Researcher: A histidine, touched by both interface helices of our minibinder, marks this site on the TetR/AcrR family transcriptional repressor of the nem operon, from Alphaproteobacteria.

The target sequence is: MTDEIRGKAAEILDAAERRIRCGGFDSVSFRDLAADVGIKSASVHYHFPQKANLGEAVVERYGERFIAALGDPDDPKESAKTRIKRLCEAYRISTLDQGMICLCSVLGSATLELPPQVSRAVVRFFHRLMEWTDRALEDADGVTSALGPPSAGHIIASLQGTVILALTLEKPSLFAETQERLLRDLA

The 64-residue binder starts as: NPELEKALEDYALATEIIAQLQEKVAGFDDKTDPDYIENKGFLDQFLEERADIGEEIIRLIKAL

Folding the sequences together gives this model.
Amino acid sequence: MTDEIRGKAAEILDAAERRIRCGGFDSVSFRDLAADVGIKSASVHYHFPQKANLGEAVVERYGERFIAALGDPDDPKESAKTRIKRLCEAYRISTLDQGMICLCSVLGSATLELPPQVSRAVVRFFHRLMEWTDRALEDADGVTSALGPPSAGHIIASLQGTVILALTLEKPSLFAETQERLLRDLA
Amino acid sequence: NPELEKALEDYALATEIIAQLQEKVAGFDDKTDPDYIENKGFLDQFLEERADIGEEIIRLIKAL
């Protein structure tokens, strides 16, 4: 397989990600993706024989890049606060800075309409993100809250929800406020 | 001629995929099956697309 063929698959996935994040899974057609990339629809089908194959590949690619951007959850030279700050920054870069909601929030909200293959990929993404965040929190001590540090679920739900609010209301300060609150509880 | 070479490659790929889809579609008894509907949709679309590529190839050959 030539480098051009591998590059086309990545271009198709990038176009599909943007379309899904803007209009949901049902808004994506192979004809539109072919036009976006400048190839024939049969060439899209060559790479992704079913729409469900495409959907899974988009989620896996998005998730791998997102988790890679988080870096090491276990570096003994870093505090939990530093690791969670990096998580917040990865969310800001991949969502607010792009003007789009997280891919897996868009897809997660439509779970009943997704092919099972795509739904399972979204579940795998959230499991990986939760696991990374749990590991990042393992040495969190010294918080002032009687409840202890926020859980991984609380952190991720807060970031996903505040991205939606910040983009919808055109108020990026809402994300900054959420980040500040989460980090304060990790002192 | 790179443009003609690309069109020939596109035609050949479409032909290969059409053959695979024709065989797959023929294997279905239940035409309400979502997989039948998806594969039949692709087959119809790619038959049309290949015909368009064929017309493009003819135009490119005439321009040589």

How do they meet?

Modeller: All structures and effects here come from computation, not from experiment. On binder helix 1, I17 touches that histidine, target H45, and joins L13 against target Y46. On helix 2, F42 and F46 also meet the histidine, while E49 hydrogen-bonds to the backbone of target S41 and A42. Each round is compared with the parent sequence, the best design up to that point.

Researcher: What does the binder mutation E16R do?

Modeller: Predicted binding is stronger, and R16 enters the parent sequence. This helix 1 position has no steady contact with the target as either glutamate or arginine, so contacts don't explain the gain.

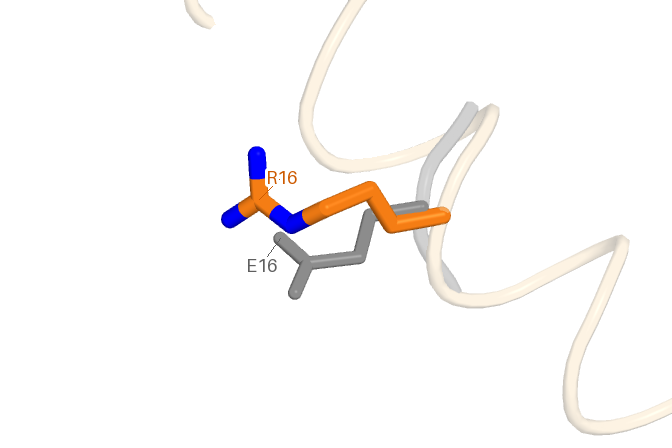
E16R, with the old side chain gray and the new one orange; target residues, blue in close-ups, are too distant to be drawn here. These views use one predicted model apiece and draw its polar contacts as dashes; the description keeps to bonds found in a majority of the models.

Researcher: What about F42L with E56K, both on helix 2?

Modeller: Predicted affinity falls sharply, so neither is kept. Binder F42 rested against target F30 and H45, while E56 had no lasting contact. The variant cannot be placed reliably on the target. Losing the aromatic ring may matter, but that cannot be separated from the charge reversal.

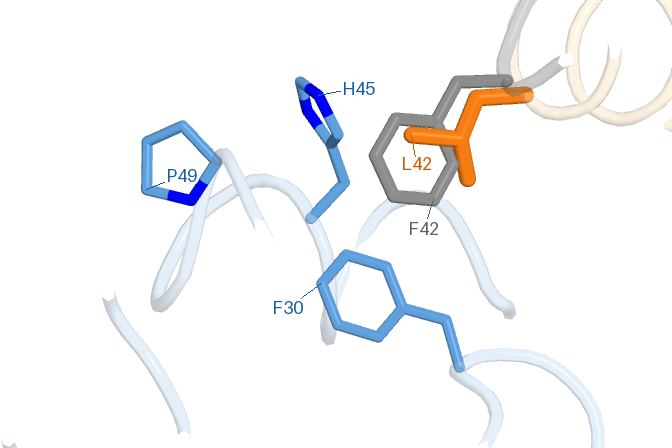
F42L beside target F30, H45 and P49.

Researcher: And F42S with Q45H?

Modeller: The pair is expected to hurt badly, and the parent sequence stays. Serine removes the same ring, and histidine replaces a glutamine that lay against target R31 and hydrogen-bonded to target S41. No dependable binding position emerges, and either mutation could be responsible.

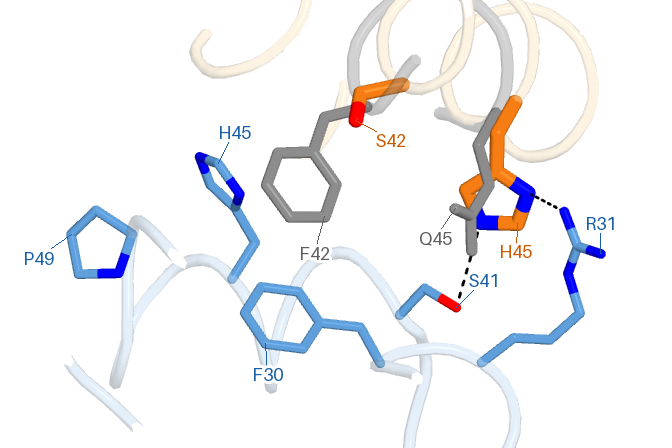
F42S and Q45H with target F30, R31, S41, H45 and P49.

Researcher: How do Q45E and F46L fare together?

Modeller: They are predicted to boost binding, and both are carried forward. Binder E45 only grazes target R31, while the smaller L46 keeps the phenylalanine's contacts with target S41, A42 and H45. Elsewhere, binder E48 gains a salt bridge to target R31, and binder N39 a hydrogen bond to target Q50. Binder L13 takes over from I17 against target A42, and binder E38 stops leaning on target Q50. Added negative charge may suit the arginine, or leucine may let helix 2 settle differently, but neither mutation can be credited alone.

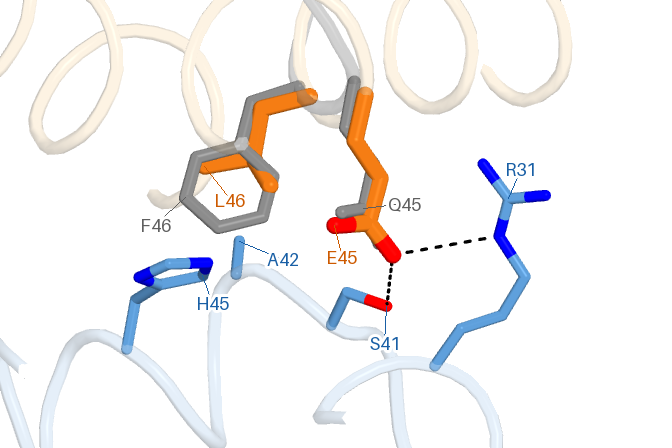
Q45E and F46L with target R31, S41, A42 and H45.

Researcher: What happens with Q20R, on helix 1?

Modeller: Predicted binding is about the same, so it is not adopted. The glutamine had no steady partner, whereas arginine hydrogen-bonds to the backbone of target H45 and lies against target P49. The cost of ordering a long, flexible side chain may offset those contacts.

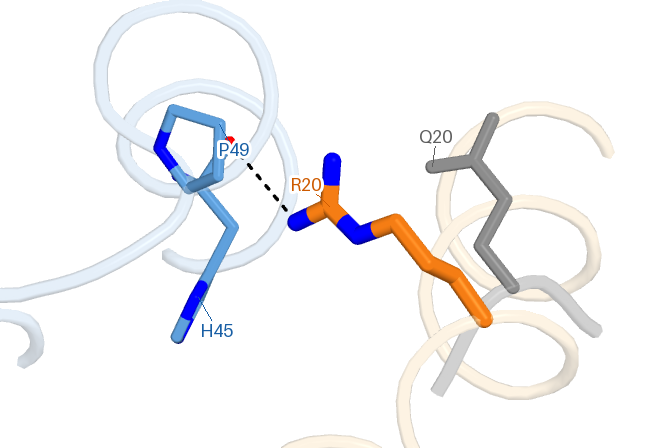
Q20R near target H45 and P49.

Researcher: And Q20R combined with E45F?

Modeller: Predicted binding is much weaker, and both are set aside. Binder R20 now only brushes target H45 and P49. Binder F45 presses on target R31 and S41, and binder F42 also reaches that serine. However, binder E48 loses its salt bridge, and binder L46 leaves target H45. Since Q20R alone was neutral, suspicion falls on E45F.

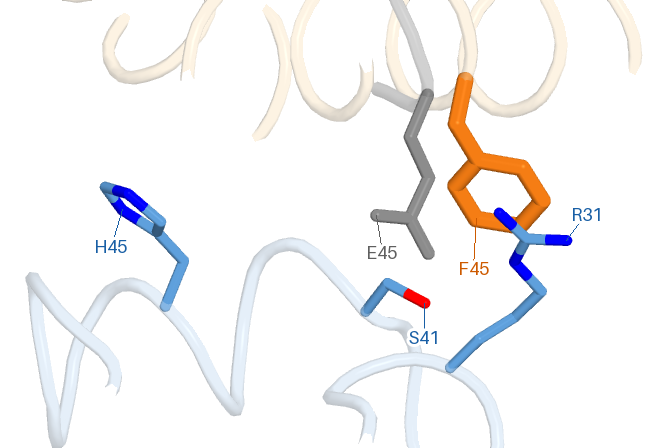
E45F with target R31, S41 and H45.

Researcher: What does L21F do on helix 1?

Modeller: Predicted affinity holds level, leaving the parent sequence as it is. The ring reaches target H45, where leucine had no steady contact, and binder I17 regains target A42. Meanwhile, binder E38 loses its hydrogen bond to the backbone of target K51, so gains and losses may cancel.

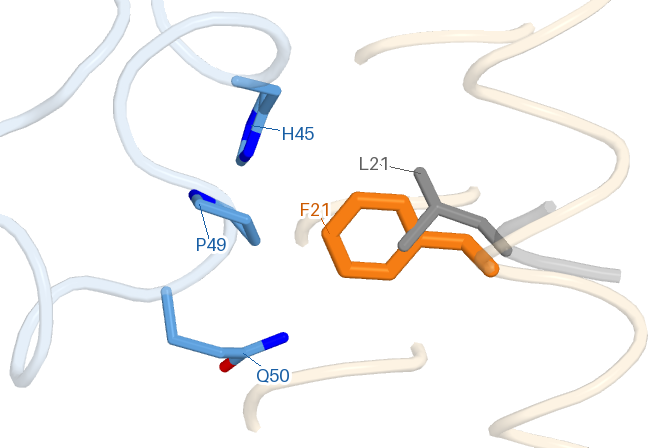
L21F near target H45, P49 and Q50.

Researcher: Suppose Q20R and L21F come together?

Modeller: Predicted binding hardly moves, and neither is kept. Each makes the contacts it made alone, around target H45 and P49, and binder E38 again loses its backbone hydrogen bond. Extra contact from this stretch of helix 1 seems to add little.

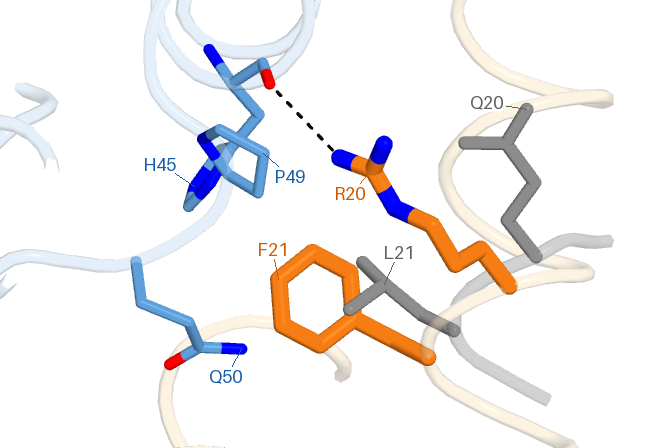
Q20R and L21F with target H45, P49 and Q50.

Researcher: What about E45F by itself?

Modeller: It is predicted to diminish binding greatly, so the binder keeps E45. The ring again lies on target R31 and S41, and binder F42 gains the serine. Binder L46 loses target H45, and binder E38 and N39 lose their hydrogen bonds to target K51 and Q50. The salt bridge from binder E48 survives this time, so the drop doesn't require its loss. A plausible reading is that the bulky ring shifts helix 2 while removing a negative charge beside the arginine.

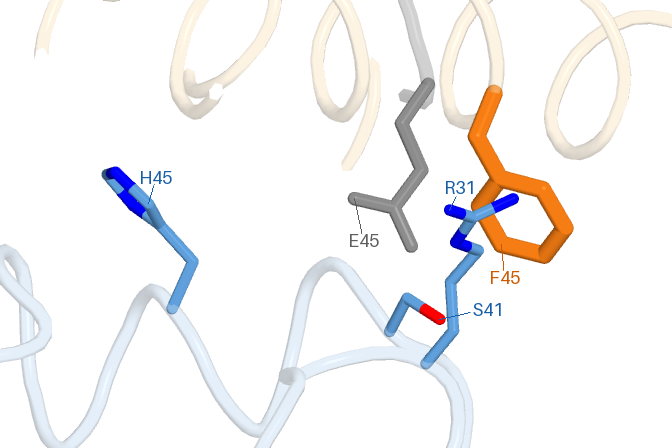
E45F beside target R31, S41 and H45.

Researcher: How does the round with F42N and D44E turn out?

Modeller: The pair is expected neither to help nor to hurt, and is not carried forward. Binder N42 keeps contact with target H45 but not F30, and binder I17 regains target A42. Binder position 44, also on helix 2, has no steady contact either way. So the ring at 42 appears dispensable in this setting. The earlier replacements there had different companion mutations and a different parent sequence.

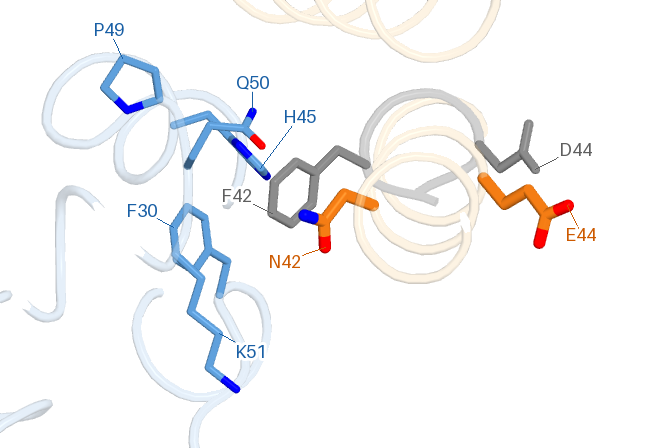
F42N and D44E with target F30, H45, P49, Q50 and K51.

Researcher: And L21F with A26K?

Modeller: There is no real change in predicted affinity, so the parent sequence stands. The contacts shift as with L21F alone, with the ring on target H45. Binder position 26, on helix 1, engages the target as neither alanine nor lysine.

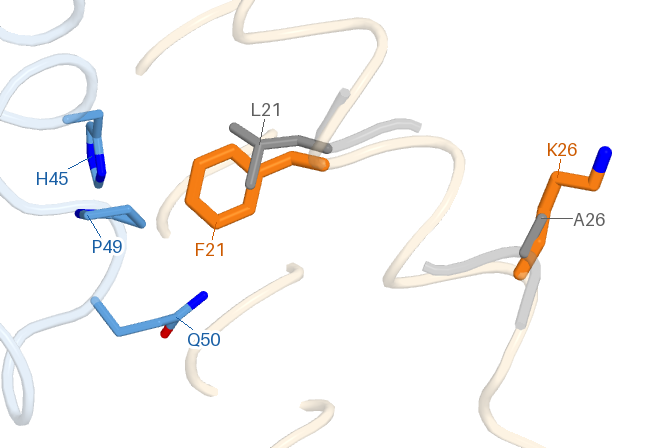
L21F and A26K with target H45, P49 and Q50.

Researcher: What follows from F42R with E49R?

Modeller: Predicted binding is far weaker, and both are dropped. The variant has no trustworthy placement. In the parent sequence, binder E49 lies against target K40 and S41, hydrogen-bonding to the serine and to the backbone of target S41 and A42. A carboxylate can accept hydrogen bonds from backbone amides, which arginine's side chain cannot, and the nearby lysine could repel a positive charge. F42R may contribute too, by disturbing contact with target F30 and H45.

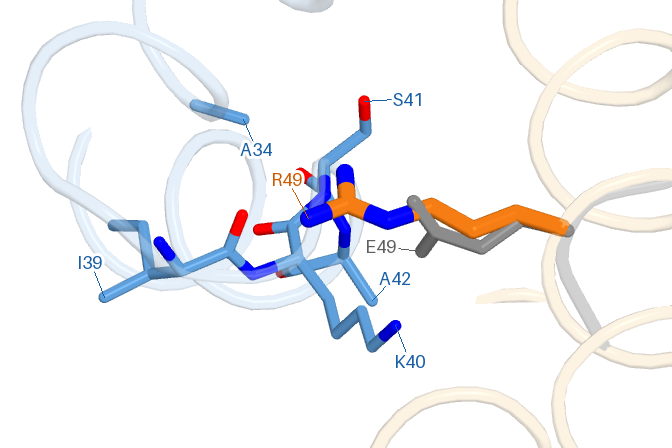
E49R, with the variant laid onto the earlier design's pose, near target A34, I39, K40, S41 and A42.

Researcher: What about L8I with E45F?

Modeller: Predicted affinity falls steeply, and neither is retained. Binder position 8, on helix 1, has no steady target contact before or after. Binder F45 meets target R31 and S41 with the same gains and losses elsewhere as E45F alone, which is probably enough to explain the result.

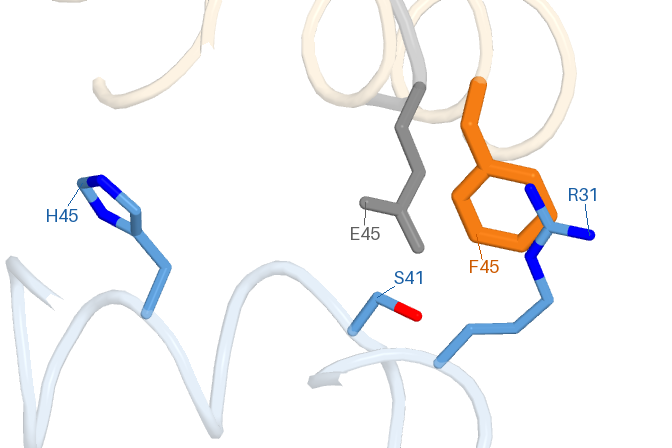
E45F near target R31, S41 and H45.

Researcher: And D10E, on helix 1?

Modeller: Predicted binding is essentially unchanged, so D10 stays. Both acids rest against target K40, and the longer one keeps the charge without finding a new partner.

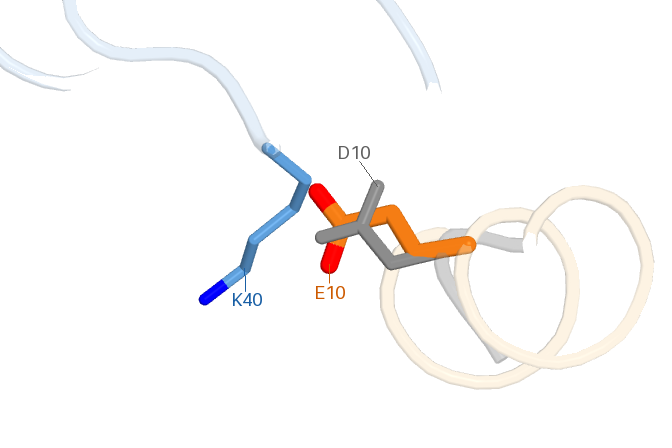
D10E beside target K40.

Researcher: How do E48R and E49L fare?

Modeller: They are expected to hurt severely, and the parent sequence is kept. Arginine puts a like charge where binder E48 paired with target R31, and leucine cannot make binder E49's side-chain hydrogen bonds. With no reliable model of the bound variant, these reasons are inferences, and neither mutation is isolated.

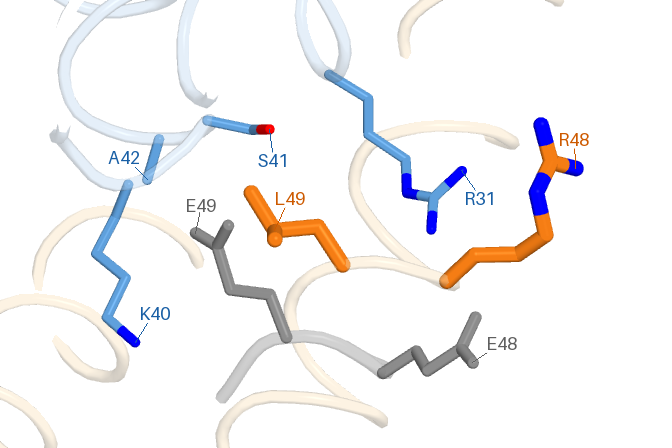
E48R and E49L with target R31, K40, S41 and A42.

Researcher: Which design comes out best overall?

Modeller: The one carrying E16R, Q45E and F46L. Its predicted binding is far stronger than the starting design's, and its interface is modelled with confidence.

Its sequence is: NPELEKALEDYALATRIIAQLQEKVAGFDDKTDPDYIENKGFLDELLEERADIGEEIIRLIKAL

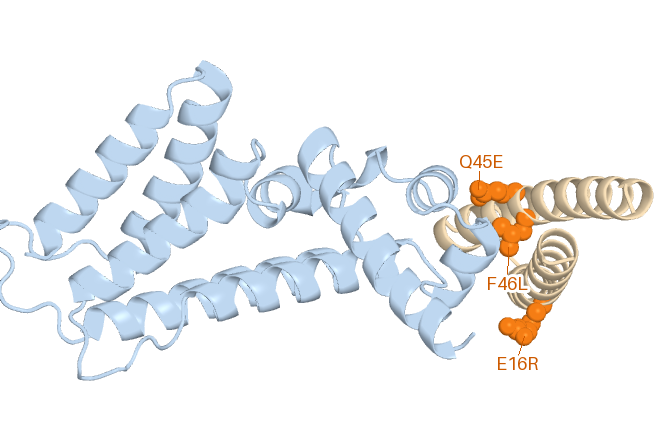
The whole final complex, with the target pale blue, the binder pale orange and the side chains that differ from the start as orange spheres.

Researcher: So what does this target want from a binder?

Modeller: The predictions favor a hydrophobic patch bordered by acids. Binder L13, I17, F42 and L46 cover the surface around target A42, H45 and Y46. Leucine suffices at binder position 46, and 42 tolerates asparagine, at least alongside D44E. On helix 2, the favored pattern has E49 hydrogen-bonding at target S41 and A42, and E48 pairing with target R31, with binder E45 nearby. Polar binder residues E38 and N39 hold target K51 and Q50, while binder D10 and I53 meet target K40. Binder R16 is favored for reasons the contacts don't reveal.

The predictions argue against phenylalanine at binder position 45 and, from paired mutations only, against replacing the acids at 48 and 49. Changes at 42 call for caution, and extra contacts from binder positions 20 and 21 bring no predicted gain.